What Makes a Nanobody Fit Ferrous Iron Transport Protein A

The target is ferrous iron transport protein A from an unclassified Hymenobacter; the sequence shown may be one domain of it. Proteins of this family are associated with iron uptake in bacteria. Every structure and every outcome here is computed by a structure prediction model; no assay has measured binding.

Target sequence: MRRPTQRLLAELEVGERGTLAAVKDTSAPFLQYLDKVGLPLGATLNVLGRIEFDNSLEVCIDDERTVLLSAEVGRNLFTTEV

The binder is a nanobody, which meets its target mainly through three loops, CDR1, CDR2 and CDR3. Residues are numbered sequentially along each chain, not by an antibody scheme.

Starting design: QVQLVESGGGSVQAGGSLRLSCAASGKISDNALLGWFRQAPGKEREGVAALLSLDGSTYYADSVKGRFTVSLDNAKNTVYLQMNSLKPEDTALYYCAAYQVGTTRRSSGPSEYYWGQGTQVTVSA

In silico complex, binder last:
Amino acid sequence: MRRPTQRLLAELEVGERGTLAAVKDTSAPFLQYLDKVGLPLGATLNVLGRIEFDNSLEVCIDDERTVLLSAEVGRNLFTTEV
Amino acid sequence: QVQLVESGGGSVQAGGSLRLSCAASGKISDNALLGWFRQAPGKEREGVAALLSLDGSTYYADSVKGRFTVSLDNAKNTVYLQMNSLKPEDTALYYCAAYQVGTTRRSSGPSEYYWGQGTQVTVSA
């Protein structure tokens, strides 16, 4: 039996997709930030690009909306295979 | 589309300070990376500092950490670079840049970089 592979959003390559499965930082400010951005558990995340200078991630959420997330945010979001 | 105009460059002696300004002609998206890049003669353009408009997080090249501060004034639609403790190695043409992601899938345009014309900073020993 194979365990589901979990990867941080920041670890995905451009062109990879994942489902938001867990949040590493559970502090209220971070959770409020995720609500503001519209990043619920179960959302599909498609990595469209990475800005070379600061490693910010260009991410399309649920194939509907594209946002720019910091590398640090991407290190706080666990994803599983779609 | 956004046009970016830098100002505040000039000549200063080592140890001095300058503040660069970058005025944007349009509303800066809350979904943008705002940055400063520089290019010295004979060298490649390098990133200096960036600010992510969505959450205000900042990033600095190791060579400027602790000396430079990037900030955004949303009311004035202006990005600043405060440069302290300047060194001759900081001499370069400084460019303001904005990377804006496209709109939603239904009305999307491509994500794009917008660049200013640059402002010269010269630091004498």

In the starting model, CDR1 places N31 over the target's T66, V67 and L68, with hydrogen bonds to the backbone of T66 and L68, while L33 sits against the target's I51 and D54. In CDR2, L52 covers L68, L69 and S70, A50 and Y59 lie near F53, and L54 and D55 meet Y33. In CDR3, Y99 touches I51 and L68 and hydrogen-bonds to E58, as does S111. V101 lies along E58, T66 and L68, and R105 pairs with E64 backbone to backbone. The target surface is thus a greasy strip with acidic residues beside it. Each candidate below changes one or two binder residues of the best design so far.

What happens when two CDR2 side chains that face the target are trimmed, with A50G + L52A?
Result: the candidate ranks far worse, so the starting design stays the best design so far. Before the change, A50 touches F53 and L52 covers L68, L69 and S70. Afterwards the model is not confident how the binder sits, so no new contacts can be read. Lost greasy surface is a likely reason, but the two mutations are not separated.

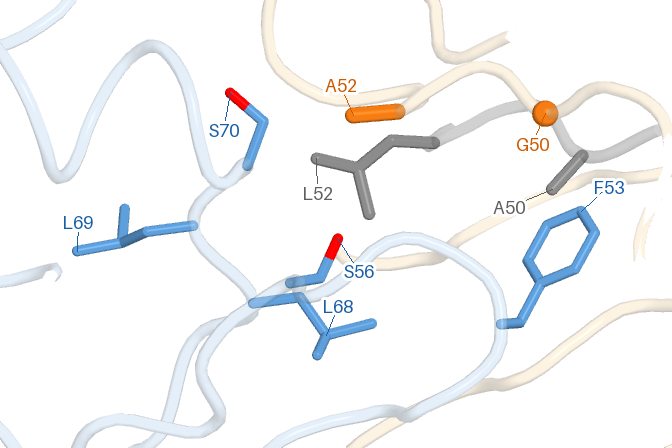
Close-up of A50G + L52A, with the old side chains in gray, the new ones in orange and target residues including F53, L68 and L69 in blue. Throughout, dashed lines are the polar contacts of just the one model drawn; the text follows the consensus of the predictions, so the two can differ.

Can larger side chains fill the same region, using A32M in CDR1 + L52F in CDR2?
Result: this pair is expected to reduce affinity greatly, and the best design so far is kept. A32 only grazes L68 at the outset, whereas L52 lies across L68, L69 and S70. The new placement is again too uncertain to interpret. Perhaps the added bulk does not fit, though which mutation matters more is unknown.

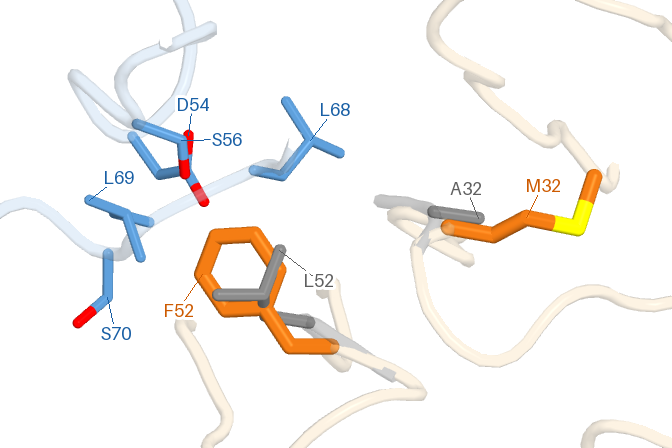
Close-up of A32M + L52F, showing target residues D54, S56, L68, L69 and S70.

What do Y59H in CDR2 + G102L in CDR3 do together?
Result: predicted binding is improved, and this candidate becomes the best design so far. Y59 touches F53 and D54; H59 keeps both contacts and its side chain adds a hydrogen bond to the backbone of F53. Residue 102 merely brushes T66 before and after. Nearby, T103 now pairs with T66 backbone to backbone, and R105 reaches L48 and forms a salt bridge with E58, while Y99 leaves L68 and S111 gives up its hydrogen bond to E58. The new polar and charged contacts may account for the gain, but the credit belongs to the pair.

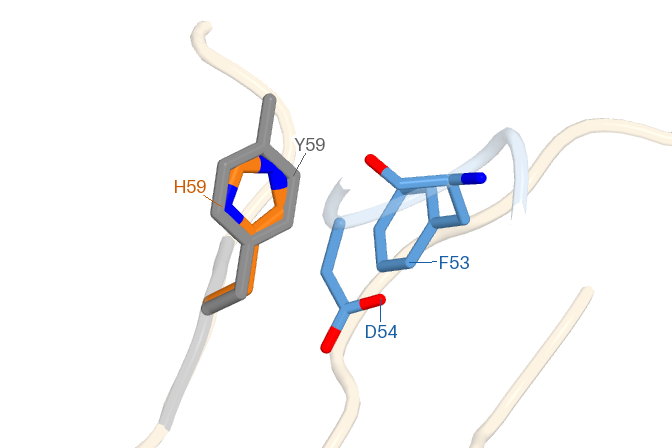
Close-up of Y59H beside the target's F53 and D54.

How does the interface respond to L52I in CDR2 + Y99G in CDR3?
Result: the candidate ranks far lower, and the best design so far is unchanged. I52 still touches L68 and S70 but no longer L69. Y99 had rested on I51 and E58 and hydrogen-bonded to E58; G99, having no side chain, holds no steady contact. L33 also leaves D54, and S108 drops its hydrogen bond to the backbone of L48. The missing ring is a plausible cause, although L52I may contribute.

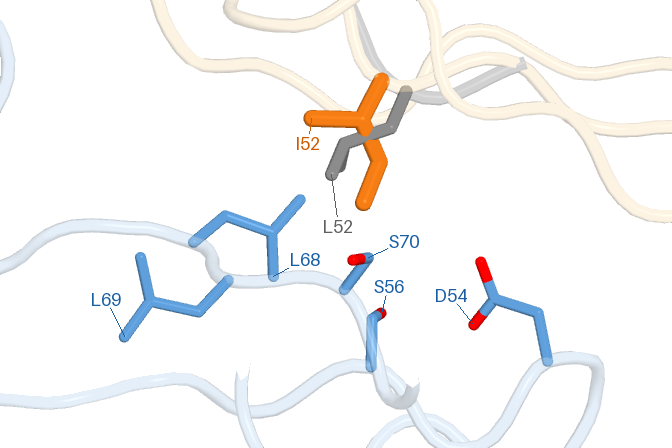
Close-up of L52I, showing target residues D54, S56, L68, L69 and S70.

Can a positive charge in CDR3 stand in for a ring, with Y99A + V101R?
Result: this is predicted to impair binding severely, so the pair is not carried forward. A99 only grazes I51 and L68, without the hydrogen bond to E58. R101 does gain a salt bridge with E58 and still touches T66, but gives up V101's contact with L68. One new salt bridge apparently does not repay the lost greasy and aromatic surface, though the two mutations cannot be judged apart.

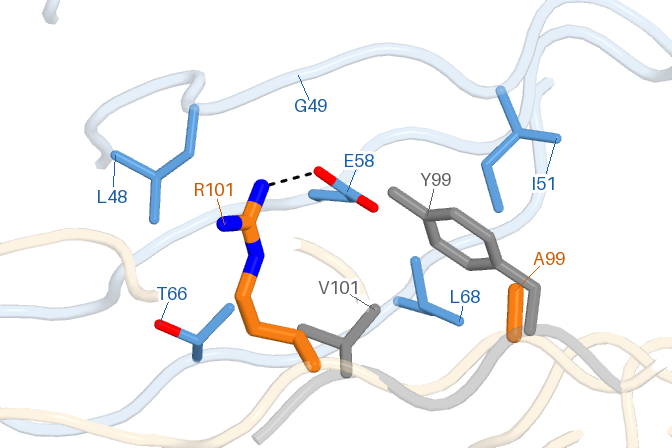
Close-up of Y99A + V101R, showing target residues including I51, E58, T66 and L68.

What if two polar contacts are shortened, with N31G in CDR1 + R106S in CDR3?
Result: predicted binding is strongly reduced, and the best design so far remains in place. N31 had hydrogen-bonded to the backbone of T66 and L68; G31 only skims L68. The side chain of R106 had bonded to the backbone of D63 and E64 and lain against both; S106 has no lasting contact. Losing a positive charge beside two acidic residues is a likely part of the cost, with N31G's share unresolved.

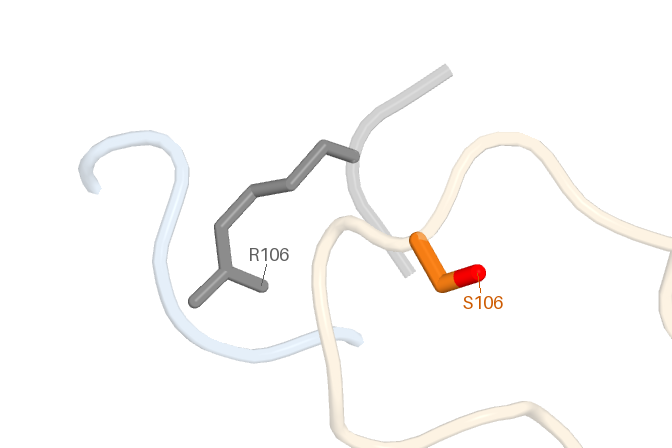
Close-up of R106S, with the old binder laid onto the new pose and no target residue close enough to be drawn.

Does CDR3 tolerate a polar residue and an acidic one, in L102N + R106D?
Result: the candidate ranks worse, and the best design so far stands. N102 brushes T66 just as L102 did. D106, however, has none of R106's contacts with D63 and E64. T103 also loses its backbone pairing with T66, and R105 leaves L48. A negative charge is a poor match for an acidic patch, which probably explains much of the drop, though L102N was changed too.

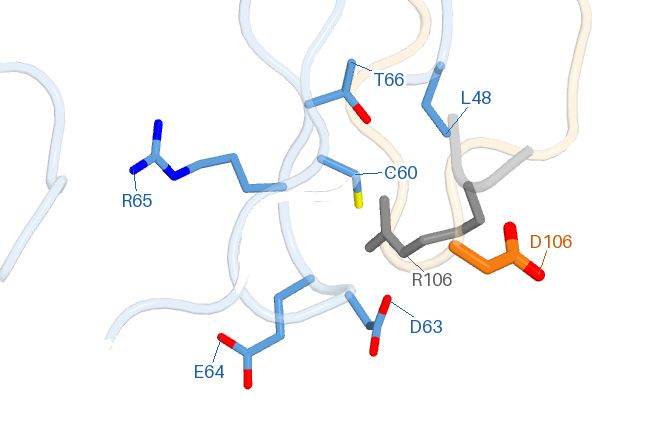
Close-up of R106D, showing target residues including D63, E64 and T66.

Can another aromatic ring serve at the CDR3 position that meets I51 and E58, with Y99H alone?
Result: predicted binding is essentially unchanged, and the best design so far is retained. H99 still rests on I51 but gives up the contact and hydrogen bond with E58. Meanwhile the side chain of R105 gains a hydrogen bond to the backbone of L48, which may offset the loss. Here the bond from residue 99 to E58 does not appear essential.

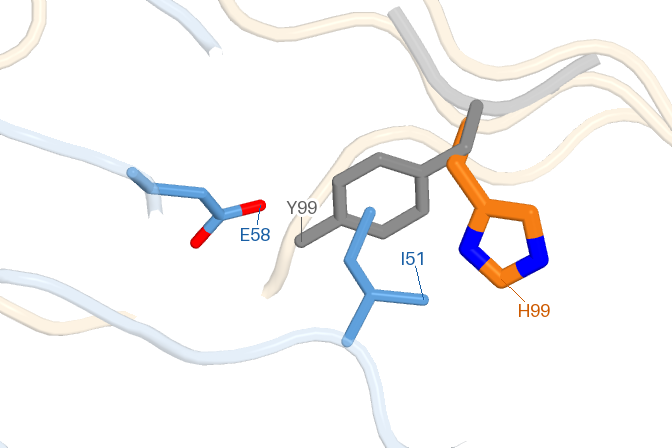
Close-up of Y99H beside the target's I51 and E58.

What follows from L52P in CDR2 + S108T in CDR3?
Result: the candidate is expected to reduce affinity by a wide margin, so neither mutation is kept. L52's broad contact with L68, L69 and S70 shrinks to light touches on D54, S56, L68 and S70. T108 trades S108's hydrogen bond to the backbone of L48 for contact with V14 and L48. Proline is smaller and more rigid than leucine, so weaker cover of the greasy strip is a reasonable suspect, but the pair is not isolated.

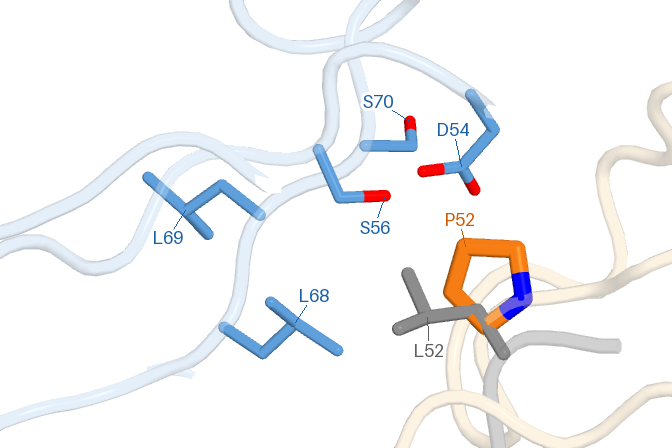
Close-up of L52P, showing target residues D54, S56, L68, L69 and S70.

How much does the acidic CDR2 residue near Y33 matter, judged by D55S?
Result: it ranks about level, and the best design so far is not replaced. D55 sits against Y33, while the smaller S55 only skims it. L54 also moves off Y33 and L52 off L69. The contacts alone do not explain why so little changes; contact with Y33 may simply carry little weight here.

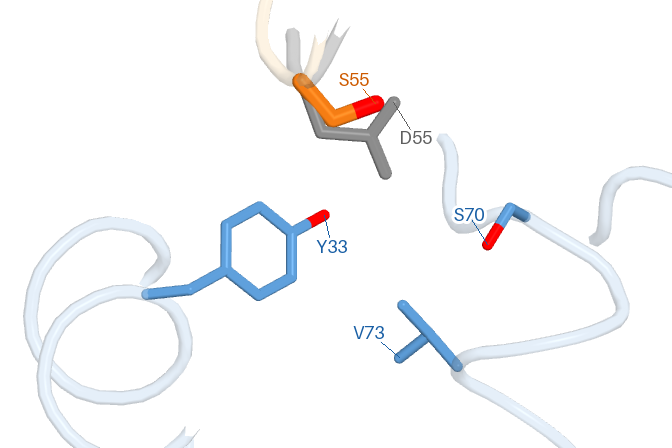
Close-up of D55S, showing target residues Y33, S70 and V73.

Can two large aromatic residues work here, through L52F in CDR2 + R105W in CDR3?
Result: predicted binding is far poorer, and the best design so far holds. L52 had covered L68, L69 and S70. R105 had touched L48, made a salt bridge with E58 and hydrogen-bonded through its own backbone to T66. The new pose is too uncertain to show what replaces these. Tryptophan cannot supply arginine's charge opposite E58, a likely cost that cannot be separated from that of L52F.

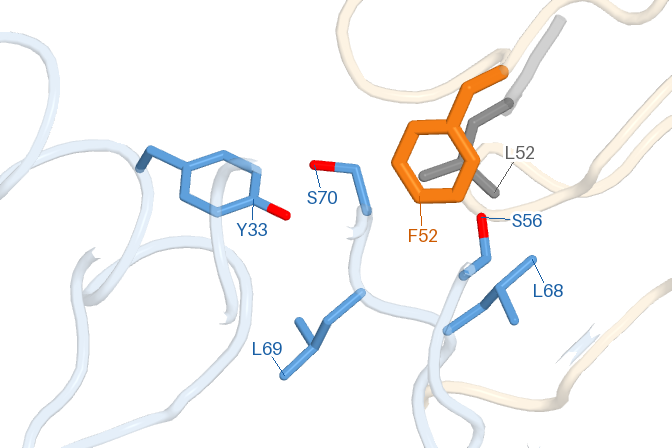
Close-up of L52F, showing target residues including Y33, L68 and L69.

Could a greasy side chain replace a charged one in CDR3, with R106L + S111G?
Result: this pair ranks lower, and the best design so far stays. L106 only skims D63, where R106 had held the backbone of D63 and E64. G111 gains a hydrogen bond to E58 through its own backbone, but R105 loses its salt bridge with E58 and its contact with L48, and T103 its pairing with T66. Leucine brings no charge to this acidic patch, a probable reason for the decline.

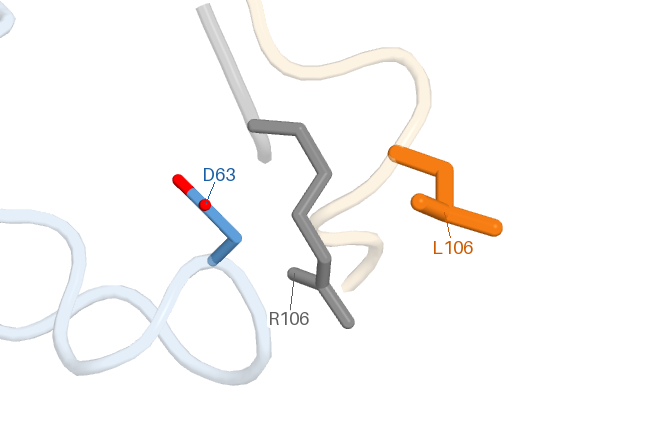
Close-up of R106L near the target's D63, with the old binder laid onto the new pose.

What do two slightly larger side chains bring, with S57T in CDR2 + S111V in CDR3?
Result: the candidate is predicted to improve binding and becomes the best design so far. S57 had only skimmed S70, and T57 now rests on it. S111 had skimmed E58, and V111 instead settles on I51. D55 gains a hydrogen bond to Y33, N31 reaches L68 and V101 reaches V67, while N31 loses its bond to the backbone of T66 and S108 its bond to that of L48. Extra greasy contact probably helps, but the gain belongs to both mutations together.

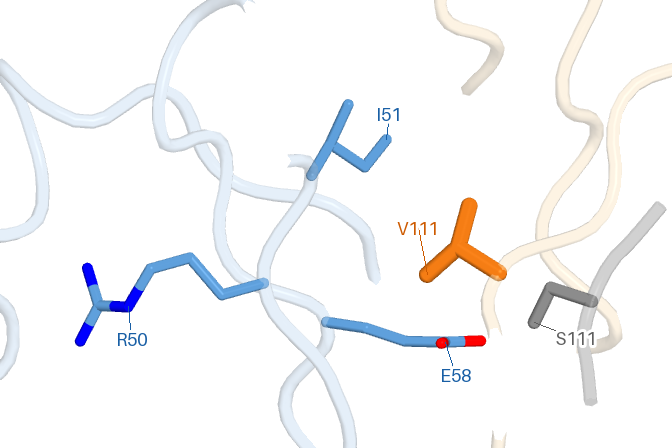
Close-up of S111V, showing target residues R50, I51 and E58.

Is a positive charge opposite E58 a good exchange for a ring, in T57Q + Y99K?
Result: predicted binding is reduced, so the best design so far keeps T57 and Y99. Q57 still touches S70 and adds E72. K99 makes a salt bridge with E58 but gives up Y99's contact with I51. V101 also leaves E58, and D55 switches its hydrogen bond from Y33 to S70. The charge seems not to make up for the lost ring, though T57Q may share the blame.

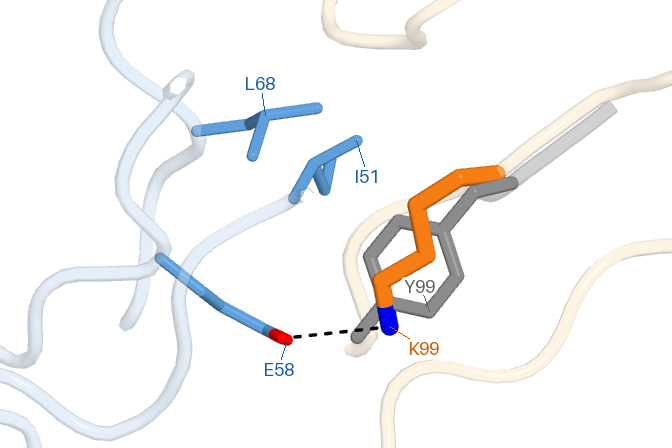
Close-up of Y99K, showing target residues I51, E58 and L68.

Does CDR1 have room for an aromatic ring, tested by L33F alone?
Result: the candidate ranks higher and becomes the best design so far. L33 touches I51 and D54; F33 keeps both and adds F53. N31 recovers its hydrogen bond to the backbone of T66, and G109 now pairs with L48 backbone to backbone. In exchange, Y99 leaves I51, L52 trades L69 for S56, and N31 moves off L68. A larger aromatic side chain against the greasy F53 is a sensible explanation, and this mutation stands alone.

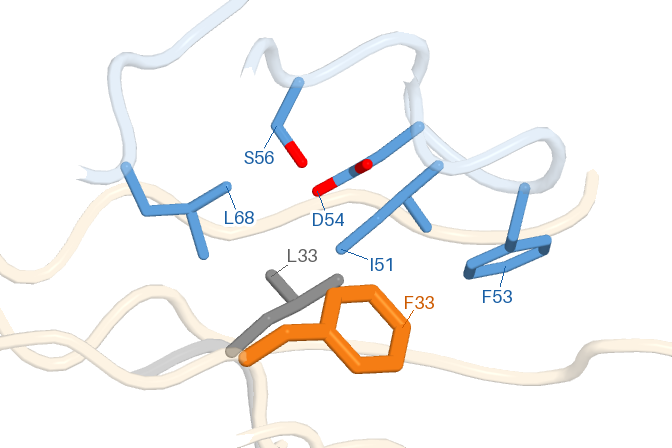
Close-up of L33F, showing target residues I51, F53, D54, S56 and L68.

What happens if that ring is removed and a CDR2 leucine becomes polar, in F33L + L54S?
Result: predicted binding falls steeply, and the best design so far is kept. L33 no longer reaches F53. L54 had lightly touched Y33, V37, L68 and L69, and S54 only skims L68. G109 also loses its pairing with L48. Since F33L merely restores the earlier residue, the size of the drop suggests that the small, polar S54 adds a cost of its own.

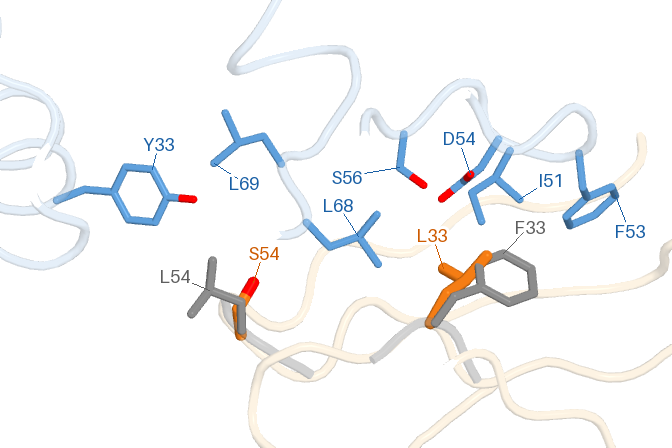
Close-up of F33L + L54S, showing target residues including Y33, F53, L68 and L69.

Can CDR2 take a charge while CDR3 takes a bigger ring, with L54R + Y99W?
Result: the candidate ranks far worse, and the best design so far is not displaced. L54 had lightly touched Y33, V37, L68 and L69, while Y99 had contacted and hydrogen-bonded to E58. The new pose is not modelled with confidence, so the failing contacts cannot be named. A charged side chain suits a greasy surface poorly, which may explain part of the drop; Y99W may add to it.

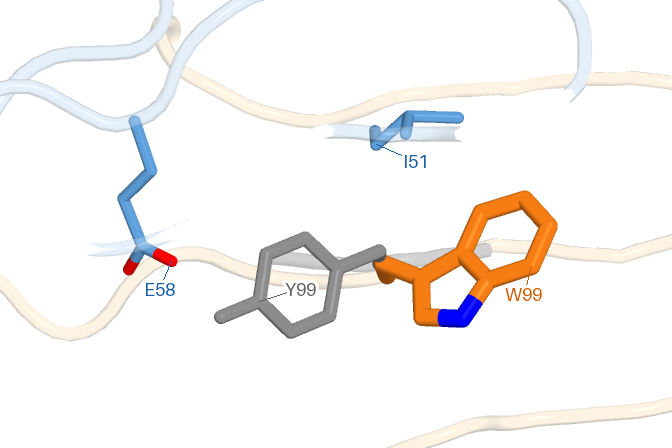
Close-up of Y99W near the target's I51 and E58, with the variant laid onto the earlier design's pose.

The best design overall is therefore the one completed by L33F. It carries Y59H + G102L, S57T + S111V and L33F, and its predicted binding is far better than that of the starting design.

Final design: QVQLVESGGGSVQAGGSLRLSCAASGKISDNAFLGWFRQAPGKEREGVAALLSLDGTTHYADSVKGRFTVSLDNAKNTVYLQMNSLKPEDTALYYCAAYQVLTTRRSSGPVEYYWGQGTQVTVSA

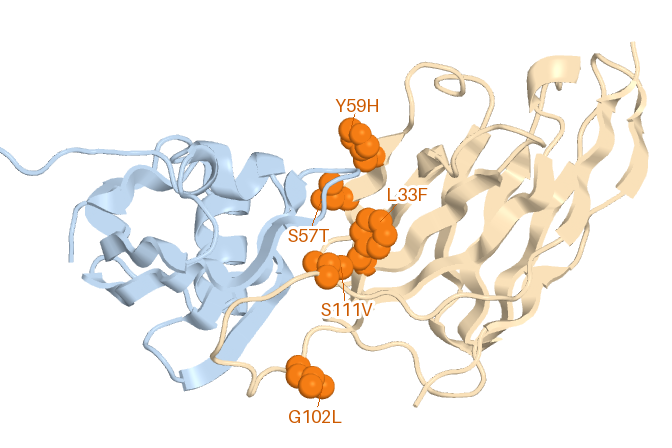
The whole final complex, with the target in pale blue, the binder in pale orange and the side chains that differ from the start as orange spheres.

What does this target want from a binder? The predictions favor greasy and aromatic cover over the strip formed by I51, F53 and L68, flanked by positive charge near the acidic residues. At binder position 33, phenylalanine is preferred to leucine, the clearest lesson because L33F was tried alone. Position 52 favors leucine: alanine, isoleucine, phenylalanine and proline all come with large predicted losses, though always beside a second mutation. Position 54 also seems to favor leucine over serine or arginine, with the same caution.

Position 99 favors a ring of moderate size. Tyrosine and histidine rank alike, while glycine, alanine, lysine and tryptophan appear only in weaker pairs. At 106, arginine suits D63 and E64; serine, aspartate and leucine all accompany losses. Arginine at 105, facing E58, and asparagine at 31, bonding to the target's backbone, look worth keeping, though each was changed only once and in a pair. Histidine at 59 with leucine at 102, and threonine at 57 with valine at 111, are favored as pairs. Position 55 appears tolerant, since serine does about as well as aspartate.

The predictions advise against trimming the greasy contacts, placing an acid beside D63 and E64, or giving up a ring or greasy side chain for a single new salt bridge with E58.